Changes to a nanobody modelled against a DUF1493 family protein

The target was a DUF1493 family protein from Bacteroidaceae: MKVQINRDLIRLIEEYAGSLDAFSDIENISLYHDLSIYGDNADELLSKYSSLFNVSMNEFHFNDYFPEEGDEISGFIKGLFKGKEKKYKPLTIEGLRQGIINKKLN

The starting nanobody, numbered sequentially rather than by an antibody scheme, was: EVQLVESGGGLVQPGGSLRLSCTASGMISRINALGWYRQAPGNQRELAATIFSNGNTYYADSVKGRFTISRDKNTVYLQMNSLKPEDTAVYYCHLREIDRYGSFTHYWGQGTQVTVSS

Here is the predicted structure of the unmutated complex.
Amino acid sequence: MKVQINRDLIRLIEEYAGSLDAFSDIENISLYHDLSIYGDNADELLSKYSSLFNVSMNEFHFNDYFPEEGDEISGFIKGLFKGKEKKYKPLTIEGLRQGIINKKLN
Amino acid sequence: EVQLVESGGGLVQPGGSLRLSCTASGMISRINALGWYRQAPGNQRELAATIFSNGNTYYADSVKGRFTISRDKNTVYLQMNSLKPEDTAVYYCHLREIDRYGSFTHYWGQGTQVTVSS
């Protein structure tokens, strides 16, 4: 049932982000860009997501979506003074829901 | 347009304390980071402290344990304790704004002078 999947997925995300009540359109919020989930926390969240919903991560390229835990500060400083900031793709709650339906995230 | 207004700089003796504040005003979408950079004469501007939207903080090693960053809505504070002559610099407020498509926009204050001298 898609309603039950949404409830379980939201609970998982709130474990890392706290309450999502402040957002009016939660399906379109991005884990990194809106919730500041990255590095070790993002890796842990996605590991739980893969296990809980039986989603293949074989084609998922983590660094397309998230900085590593140490890279956020280094990339931030480099972007301001030594070059262009690396831009990360949004991974939205809707994207995660589609991964559950498709049984893979890419 | 976003504007950053700093206050709280000044002259202080070594071992003293100062508290900087910076208020961001205007049409601000999402704050990714709000913090403080500093630039001493003859040096490059360097990150001193920042607070990210998720509440995580970063401190440069040279200030860790002595400076404390905090945020209340669109205002960021830097409590600077145990000040040393090496902390003498112009301190700039910085805002990193991010949209949902990953585009960053950066805003800078005009700077406030901190001078630590006996």

Nothing was measured in the laboratory, and every structure and outcome described here was a computed prediction.

1. The variant carrying p.Ser53His/p.Arg100Asn was predicted to associate with the target far less readily than the starting design. Ser53 in CDR2 had hydrogen-bonded to target Ser36, while Arg100 in CDR3 had formed a salt bridge with target Asp34 and a hydrogen bond to the backbone of target Asn28. The variant could not be placed reliably on the target, and the effects of the bulkier histidine and the lost charge could not be separated.

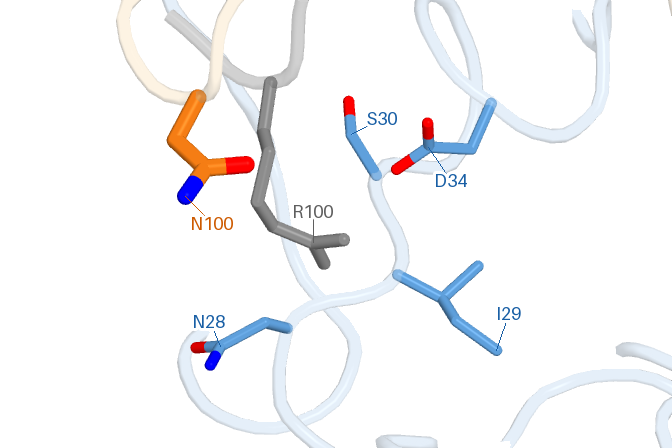
Close-up of p.Arg100Asn near target Asn28, Ile29, Ser30 and Asp34, with the old side chain gray, the new one orange and target residues blue. Here and below, any dashes link polar atoms that lie close in one sampled model; some don't hold up in repeat predictions, and the text doesn't count them.

2. As for p.His106Asn, this candidate was expected to bind far worse. His106 in CDR3 had rested against target Leu80 and hydrogen-bonded to target Glu85. Asparagine can also donate hydrogen bonds, but may have been too small to replace the ring in this particular arrangement. No dependable model of the complex emerged to confirm this.

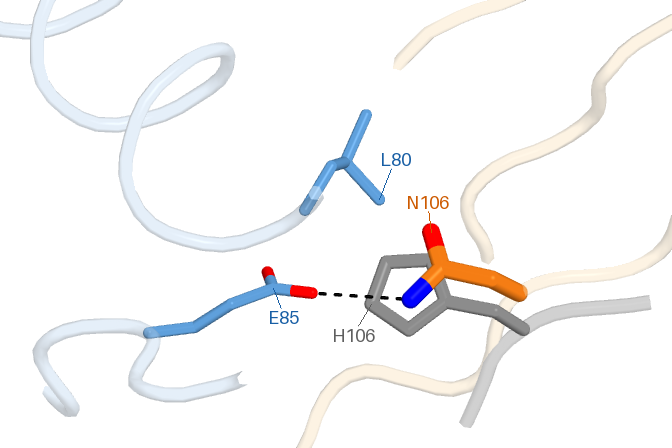
Close-up of p.His106Asn with target Leu80 and Glu85.

3. On the prediction for p.Ser103Arg, binding would be far weaker. The small hydroxyl side chain of CDR3 Ser103 had hydrogen-bonded to target Lys87. Arginine plausibly brought both bulk and a repelling positive charge to that lysine, although the variant's position remained uncertain.

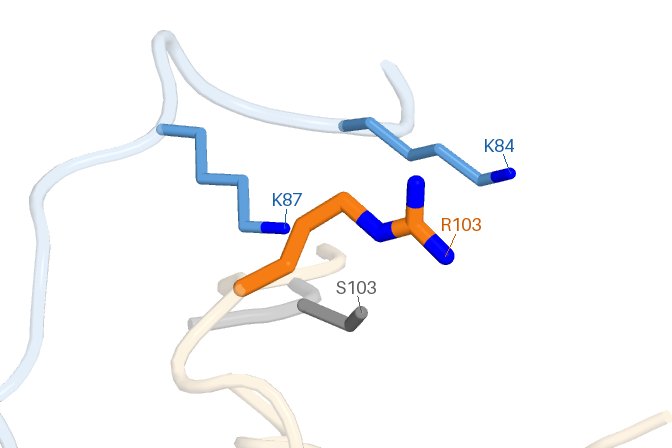
Close-up of p.Ser103Arg with target Lys84 and Lys87.

4. With the starting design still the baseline, p.Arg96Lys/p.Tyr101Gln greatly lowered predicted affinity. Both changes lay in CDR3, where Arg96 had formed salt bridges with target Glu72 and Glu85 while lying against target Phe76, and the backbone of Tyr101 had hydrogen-bonded to target Lys87. Lysine keeps the charge but lacks the broad, flat guanidinium group suited to spanning acids beside an aromatic ring. With no trustworthy complex and a second change present, that explanation was tentative.

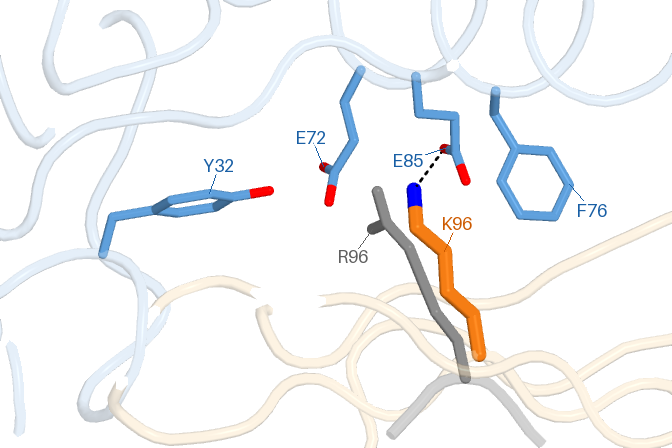
Close-up of p.Arg96Lys with target Tyr32, Glu72, Phe76 and Glu85.

5. The p.Arg30Ser/p.Asp99Glu variant was modelled as associating far less readily than the best design so far. Arg30 in CDR1 had lain against target Asp34 in a salt bridge, whereas Asp99 in CDR3 had only grazed target His33. Serine cannot replace that charge pairing, which made it the likelier cause, but the binding mode was unresolved and neither change was tried alone.

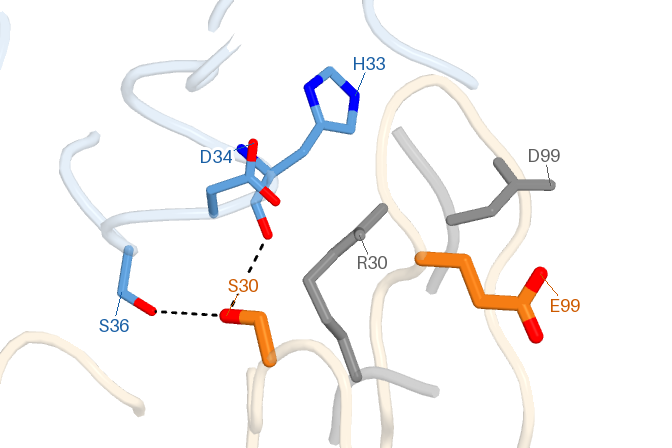
Close-up of p.Arg30Ser/p.Asp99Glu with target His33, Asp34 and Ser36.

6. In the case of p.Phe52Ile/p.Asp99Leu, the prediction was for far worse binding. Phe52 in CDR2 had covered Glu72 and Ile73 in a target helix, and isoleucine, though hydrophobic, offers no flat ring. Leucine meanwhile removed a charge from the edge of the interface. Either change could have been responsible, as no convincing complex was obtained.

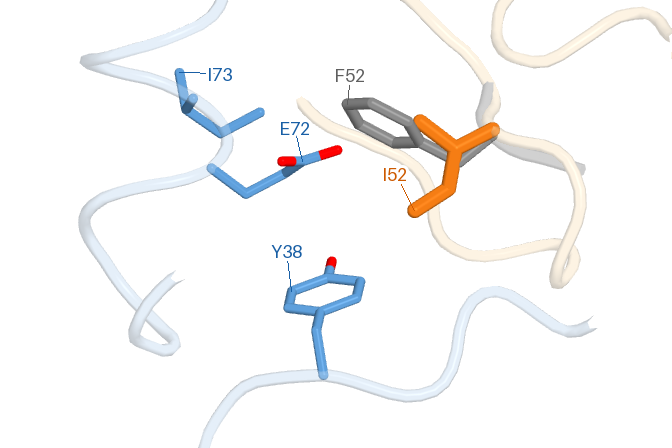
Close-up of p.Phe52Ile with target Tyr38, Glu72 and Ile73, the variant superposed on the earlier pose.

7. According to the prediction, p.Arg96Phe would make binding far weaker, and the nanobody had no well-defined position on the target. Here the CDR3 arginine was changed alone. Phenylalanine might pack against target Phe76, but cannot form salt bridges with target Glu72 and Glu85, suggesting that this site needed more than a flat surface.

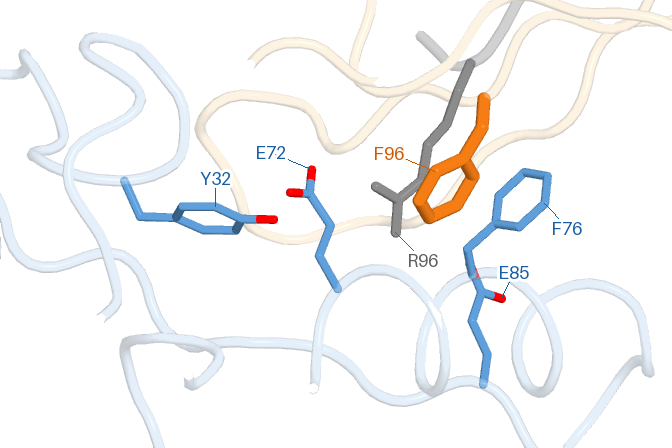
Close-up of p.Arg96Phe with target Tyr32, Glu72, Phe76 and Glu85.

8. Relative to the best design so far, p.Phe104Ile sharply lowered computed affinity. Phe104 in CDR3 had lain against Glu85 in a target loop. The variant's placement was unreliable, but because isoleucine is also hydrophobic, the ring's size and shape seemed to matter more than hydrophobicity alone.

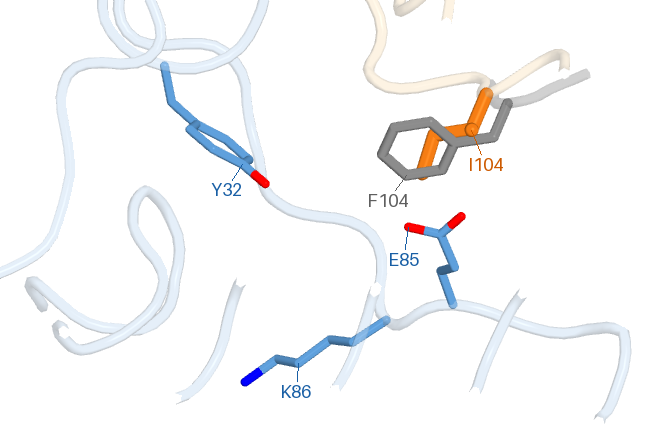
Close-up of p.Phe104Ile with target Tyr32, Glu85 and Lys86.

9. The variant bearing p.Asp99Asn/p.Tyr101Ile was predicted to associate less readily, and its binding mode was uncertain. In CDR3, Asp99 had scarcely reached target His33, and Tyr101 had engaged target Lys87 through its backbone, which isoleucine could in principle also do. These contacts did not explain the loss.

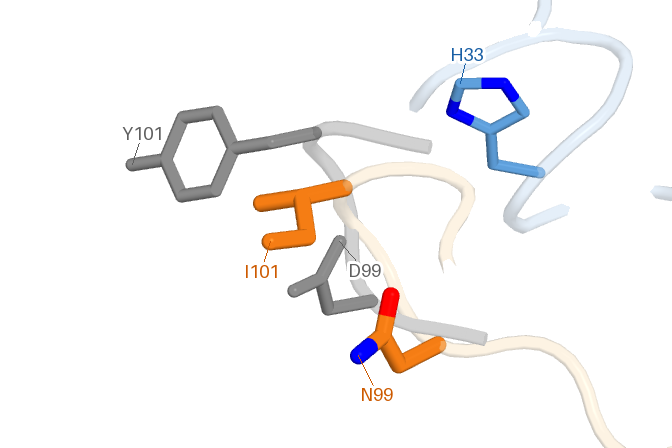
Close-up of p.Asp99Asn/p.Tyr101Ile with target His33.

10. Turning to p.Arg30Gly/p.Arg96Tyr, this candidate was expected to bind far worse. It removed the charges that had paired CDR1 with target Asp34 and CDR3 with target Glu72 and Glu85, and yielded no credible complex. Since an aromatic residue at position 96 had already been damaging by itself, the result said little about glycine at position 30.

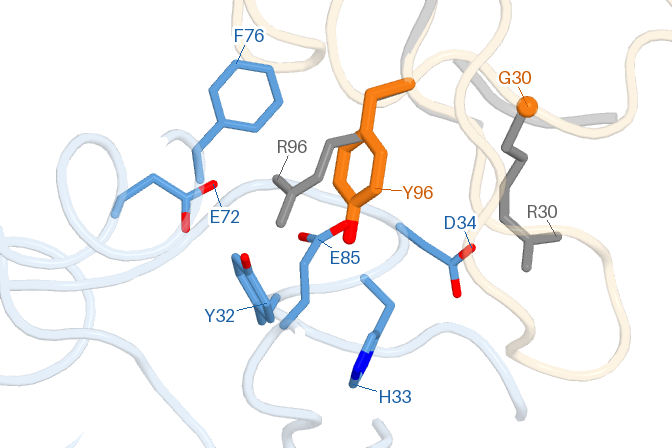
Close-up of p.Arg30Gly/p.Arg96Tyr with target Asp34, Glu72, Phe76 and Glu85, the variant superposed on the earlier pose.

11. On this prediction, p.Arg100Tyr/p.Gly102Ser would make binding stronger, and both CDR3 changes were carried forward. Tyr100 gave up the arginine's contacts with target Asn28 and Asp34 and found no stable partner. Where Gly102 had only brushed the target, Ser102 lay against target Pro90 and hydrogen-bonded through its backbone to target His33.

The nanobody also shifted, so that its Asn32, Ser53 and Asn54 hydrogen-bonded to the backbones of target His33, Asp34 and Leu35, respectively. In exchange, Tyr37 left target Phe76, Phe52 left target Glu72, and Ser53 lost its bond to target Ser36. The new fit may have outweighed the lost salt bridge, but neither change could be credited alone.

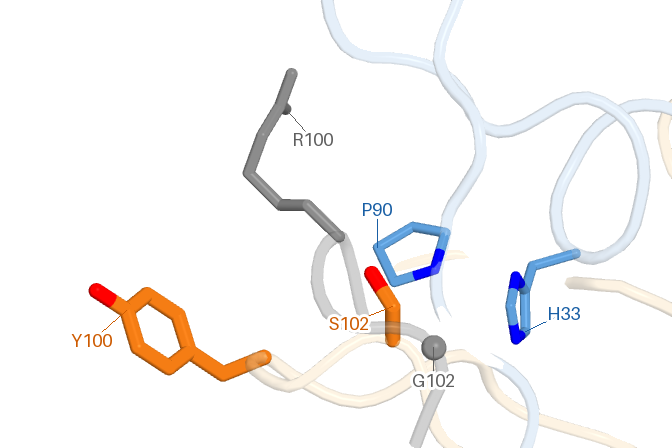
Close-up of p.Arg100Tyr/p.Gly102Ser with target His33 and Pro90, the earlier binder superposed on the variant's pose.

12. With that new design as the baseline, p.Ile98Leu/p.His106Asn raised predicted affinity, and both CDR3 changes were kept. Ile98 had touched target His33 and Asp34, whereas Leu98 touched only His33. Asn106 preserved the histidine's hydrogen bond to target Glu85, settled against target Phe81, and bonded to the backbone of target Gly83 through both its side chain and its own backbone.

The nanobody moved again, bringing framework Tyr37 against target Phe76 and Gly79 and giving Leu47 a backbone hydrogen bond with target Ile77, while Ser53 and Asn54 lost their bonds to the target backbone. The same asparagine had fared very poorly in candidate 2, so its value apparently depended on the altered pose or the accompanying changes.

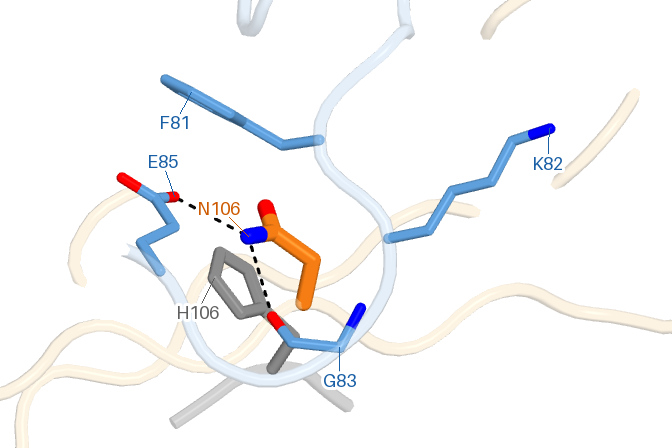
Close-up of p.His106Asn with target Phe81, Lys82, Gly83 and Glu85.

13. The p.Phe104Ser variant was modelled as associating far less readily than the best design so far, with no reliable placement. By this stage Phe104 lay against target Tyr32, His33 and Glu85, and shared a backbone hydrogen bond with Glu85. Serine could keep the backbone bond in principle but could not fill the space, which again pointed to a need for the ring.

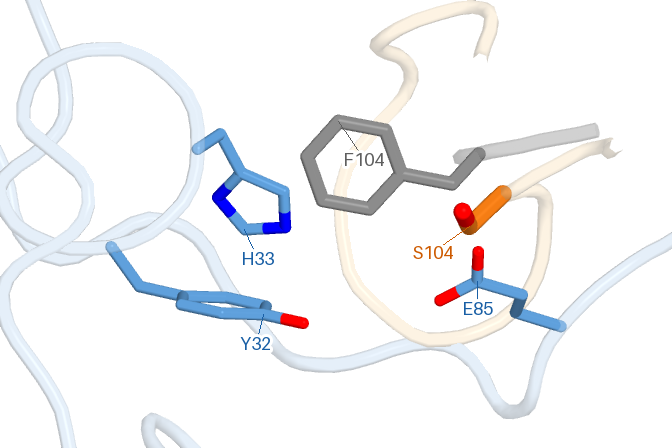
Close-up of p.Phe104Ser with target Tyr32, His33 and Glu85, the variant superposed on the earlier pose.

14. As for p.Arg96His/p.Leu98His, the expected binding was far worse, and the complex was unresolved. Alongside its salt bridges, Arg96 had by now hydrogen-bonded to target Tyr32 and lain against target Phe76 and Phe81, while Leu98 had touched target His33. Histidine is shorter than arginine and mostly uncharged, so the change at position 96 may have sufficed, leaving the effect of His98 unknown.

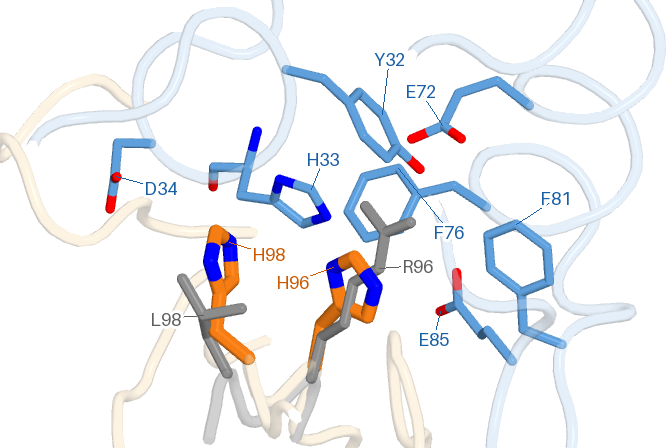
Close-up of p.Arg96His/p.Leu98His with target Tyr32, His33, Glu72, Phe76 and Glu85, the variant superposed on the earlier pose.

15. The prediction indicated that p.Leu98Thr would make binding stronger, and this CDR3 change was carried forward. Threonine kept the leucine's contact with target His33 and added a hydrogen bond to that residue's backbone. Ser53 also regained hydrogen bonds to target Ser36 and the backbone of target Asp34, although Leu47, Tyr101 and Trp108 lost contacts with target Ile77, Lys87 and Gly79, respectively. As the only change, threonine accounted for the gain, probably because it could both pack and hydrogen-bond in a small space.

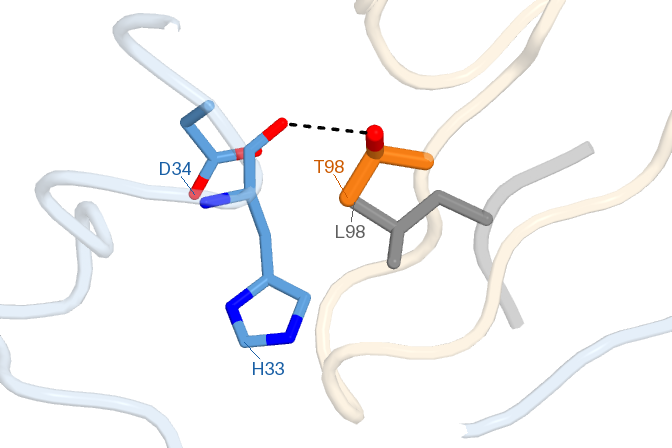
Close-up of p.Leu98Thr with target His33 and Asp34.

16. Against the updated best design so far, p.Ser102Asp lowered computed affinity. Like serine, aspartate lay against target His33 and Pro90, and its backbone hydrogen-bonded to His33, but it brought a negative charge close to target Asp34. Further along CDR3, Phe104 lost its backbone bond with target Glu85 and Asn106 its bonds with target Gly83. Repulsion may therefore have unsettled the loop beyond the changed residue.

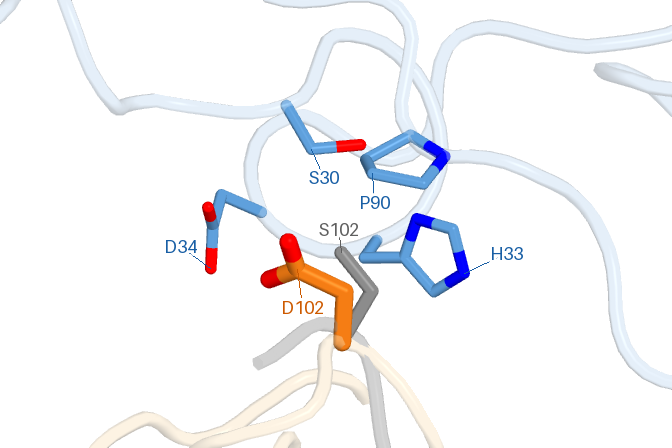
Close-up of p.Ser102Asp with target Ser30, His33, Asp34 and Pro90.

17. The variant with p.Ser102Gly/p.Phe104Tyr was predicted to associate far less readily. Glycine removed the side chain from a residue lying against target His33 and Pro90, while tyrosine added a hydroxyl to the ring lodged among target Tyr32, His33 and Glu85. A looser CDR3 or a crowded ring were both possible causes, and no dependable structure distinguished them.

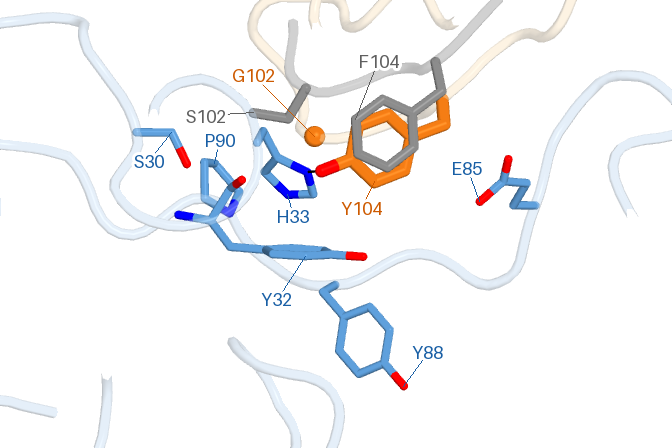
Close-up of p.Ser102Gly/p.Phe104Tyr with target Tyr32, His33, Glu85 and Pro90, the variant superposed on the earlier pose.

The best design overall was candidate 15, which differed from the start by p.Ile98Thr/p.Arg100Tyr/p.Gly102Ser/p.His106Asn. It was predicted to bind far better than the starting design, through a confidently modelled interface.

Its sequence was: EVQLVESGGGLVQPGGSLRLSCTASGMISRINALGWYRQAPGNQRELAATIFSNGNTYYADSVKGRFTISRDKNTVYLQMNSLKPEDTAVYYCHLRETDYYSSFTNYWGQGTQVTVSS

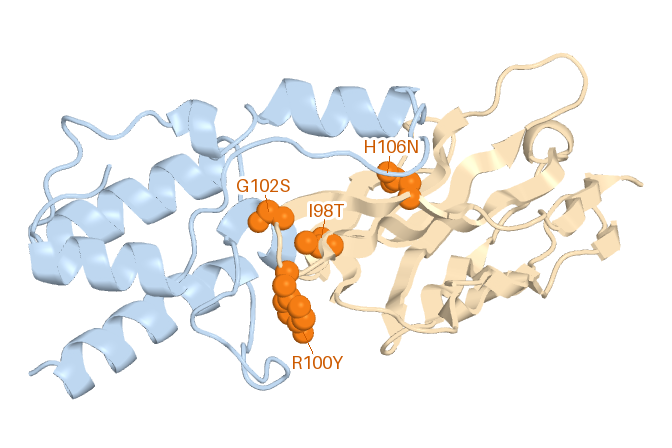
The whole final complex, with the target pale blue, the binder pale orange and the side chains that differ from the start as orange spheres.

Taken together, the predictions favored a CDR3 anchored by Arg96, between target Glu72 and Glu85 and against Phe76, and by the ring of Phe104 among target Tyr32, His33 and Glu85. Around these they favored small, neutral, polar residues: threonine at 98 for the backbone of target His33, serine at 102 beside target His33 and Pro90, and asparagine at 106 for the target loop from Phe81 to Glu85. Ser102 and Asn106 each arrived with another change, and Asn106 suited only the later design. Position 100 did not need arginine once the pose had shifted.

Outside CDR3, the favored design paired Arg30 with target Asp34 and directed the polar Asn32, Ser53 and Asn54 at the target stretch from His33 to Ser36. Ala33, Leu47, Thr50, Phe52 and Tyr58 covered the hydrophobic helix face formed by target Ile73, Phe76 and Ile77, while Tyr37 and Trp108 hydrogen-bonded to the nearby target backbone. None of these positions was tested alone. The predictions argued against removing the charge at 96, replacing the ring at 104, placing an acid at 102 near target Asp34 and, at least in the starting pose, placing a large basic residue at 103 beside target Lys87.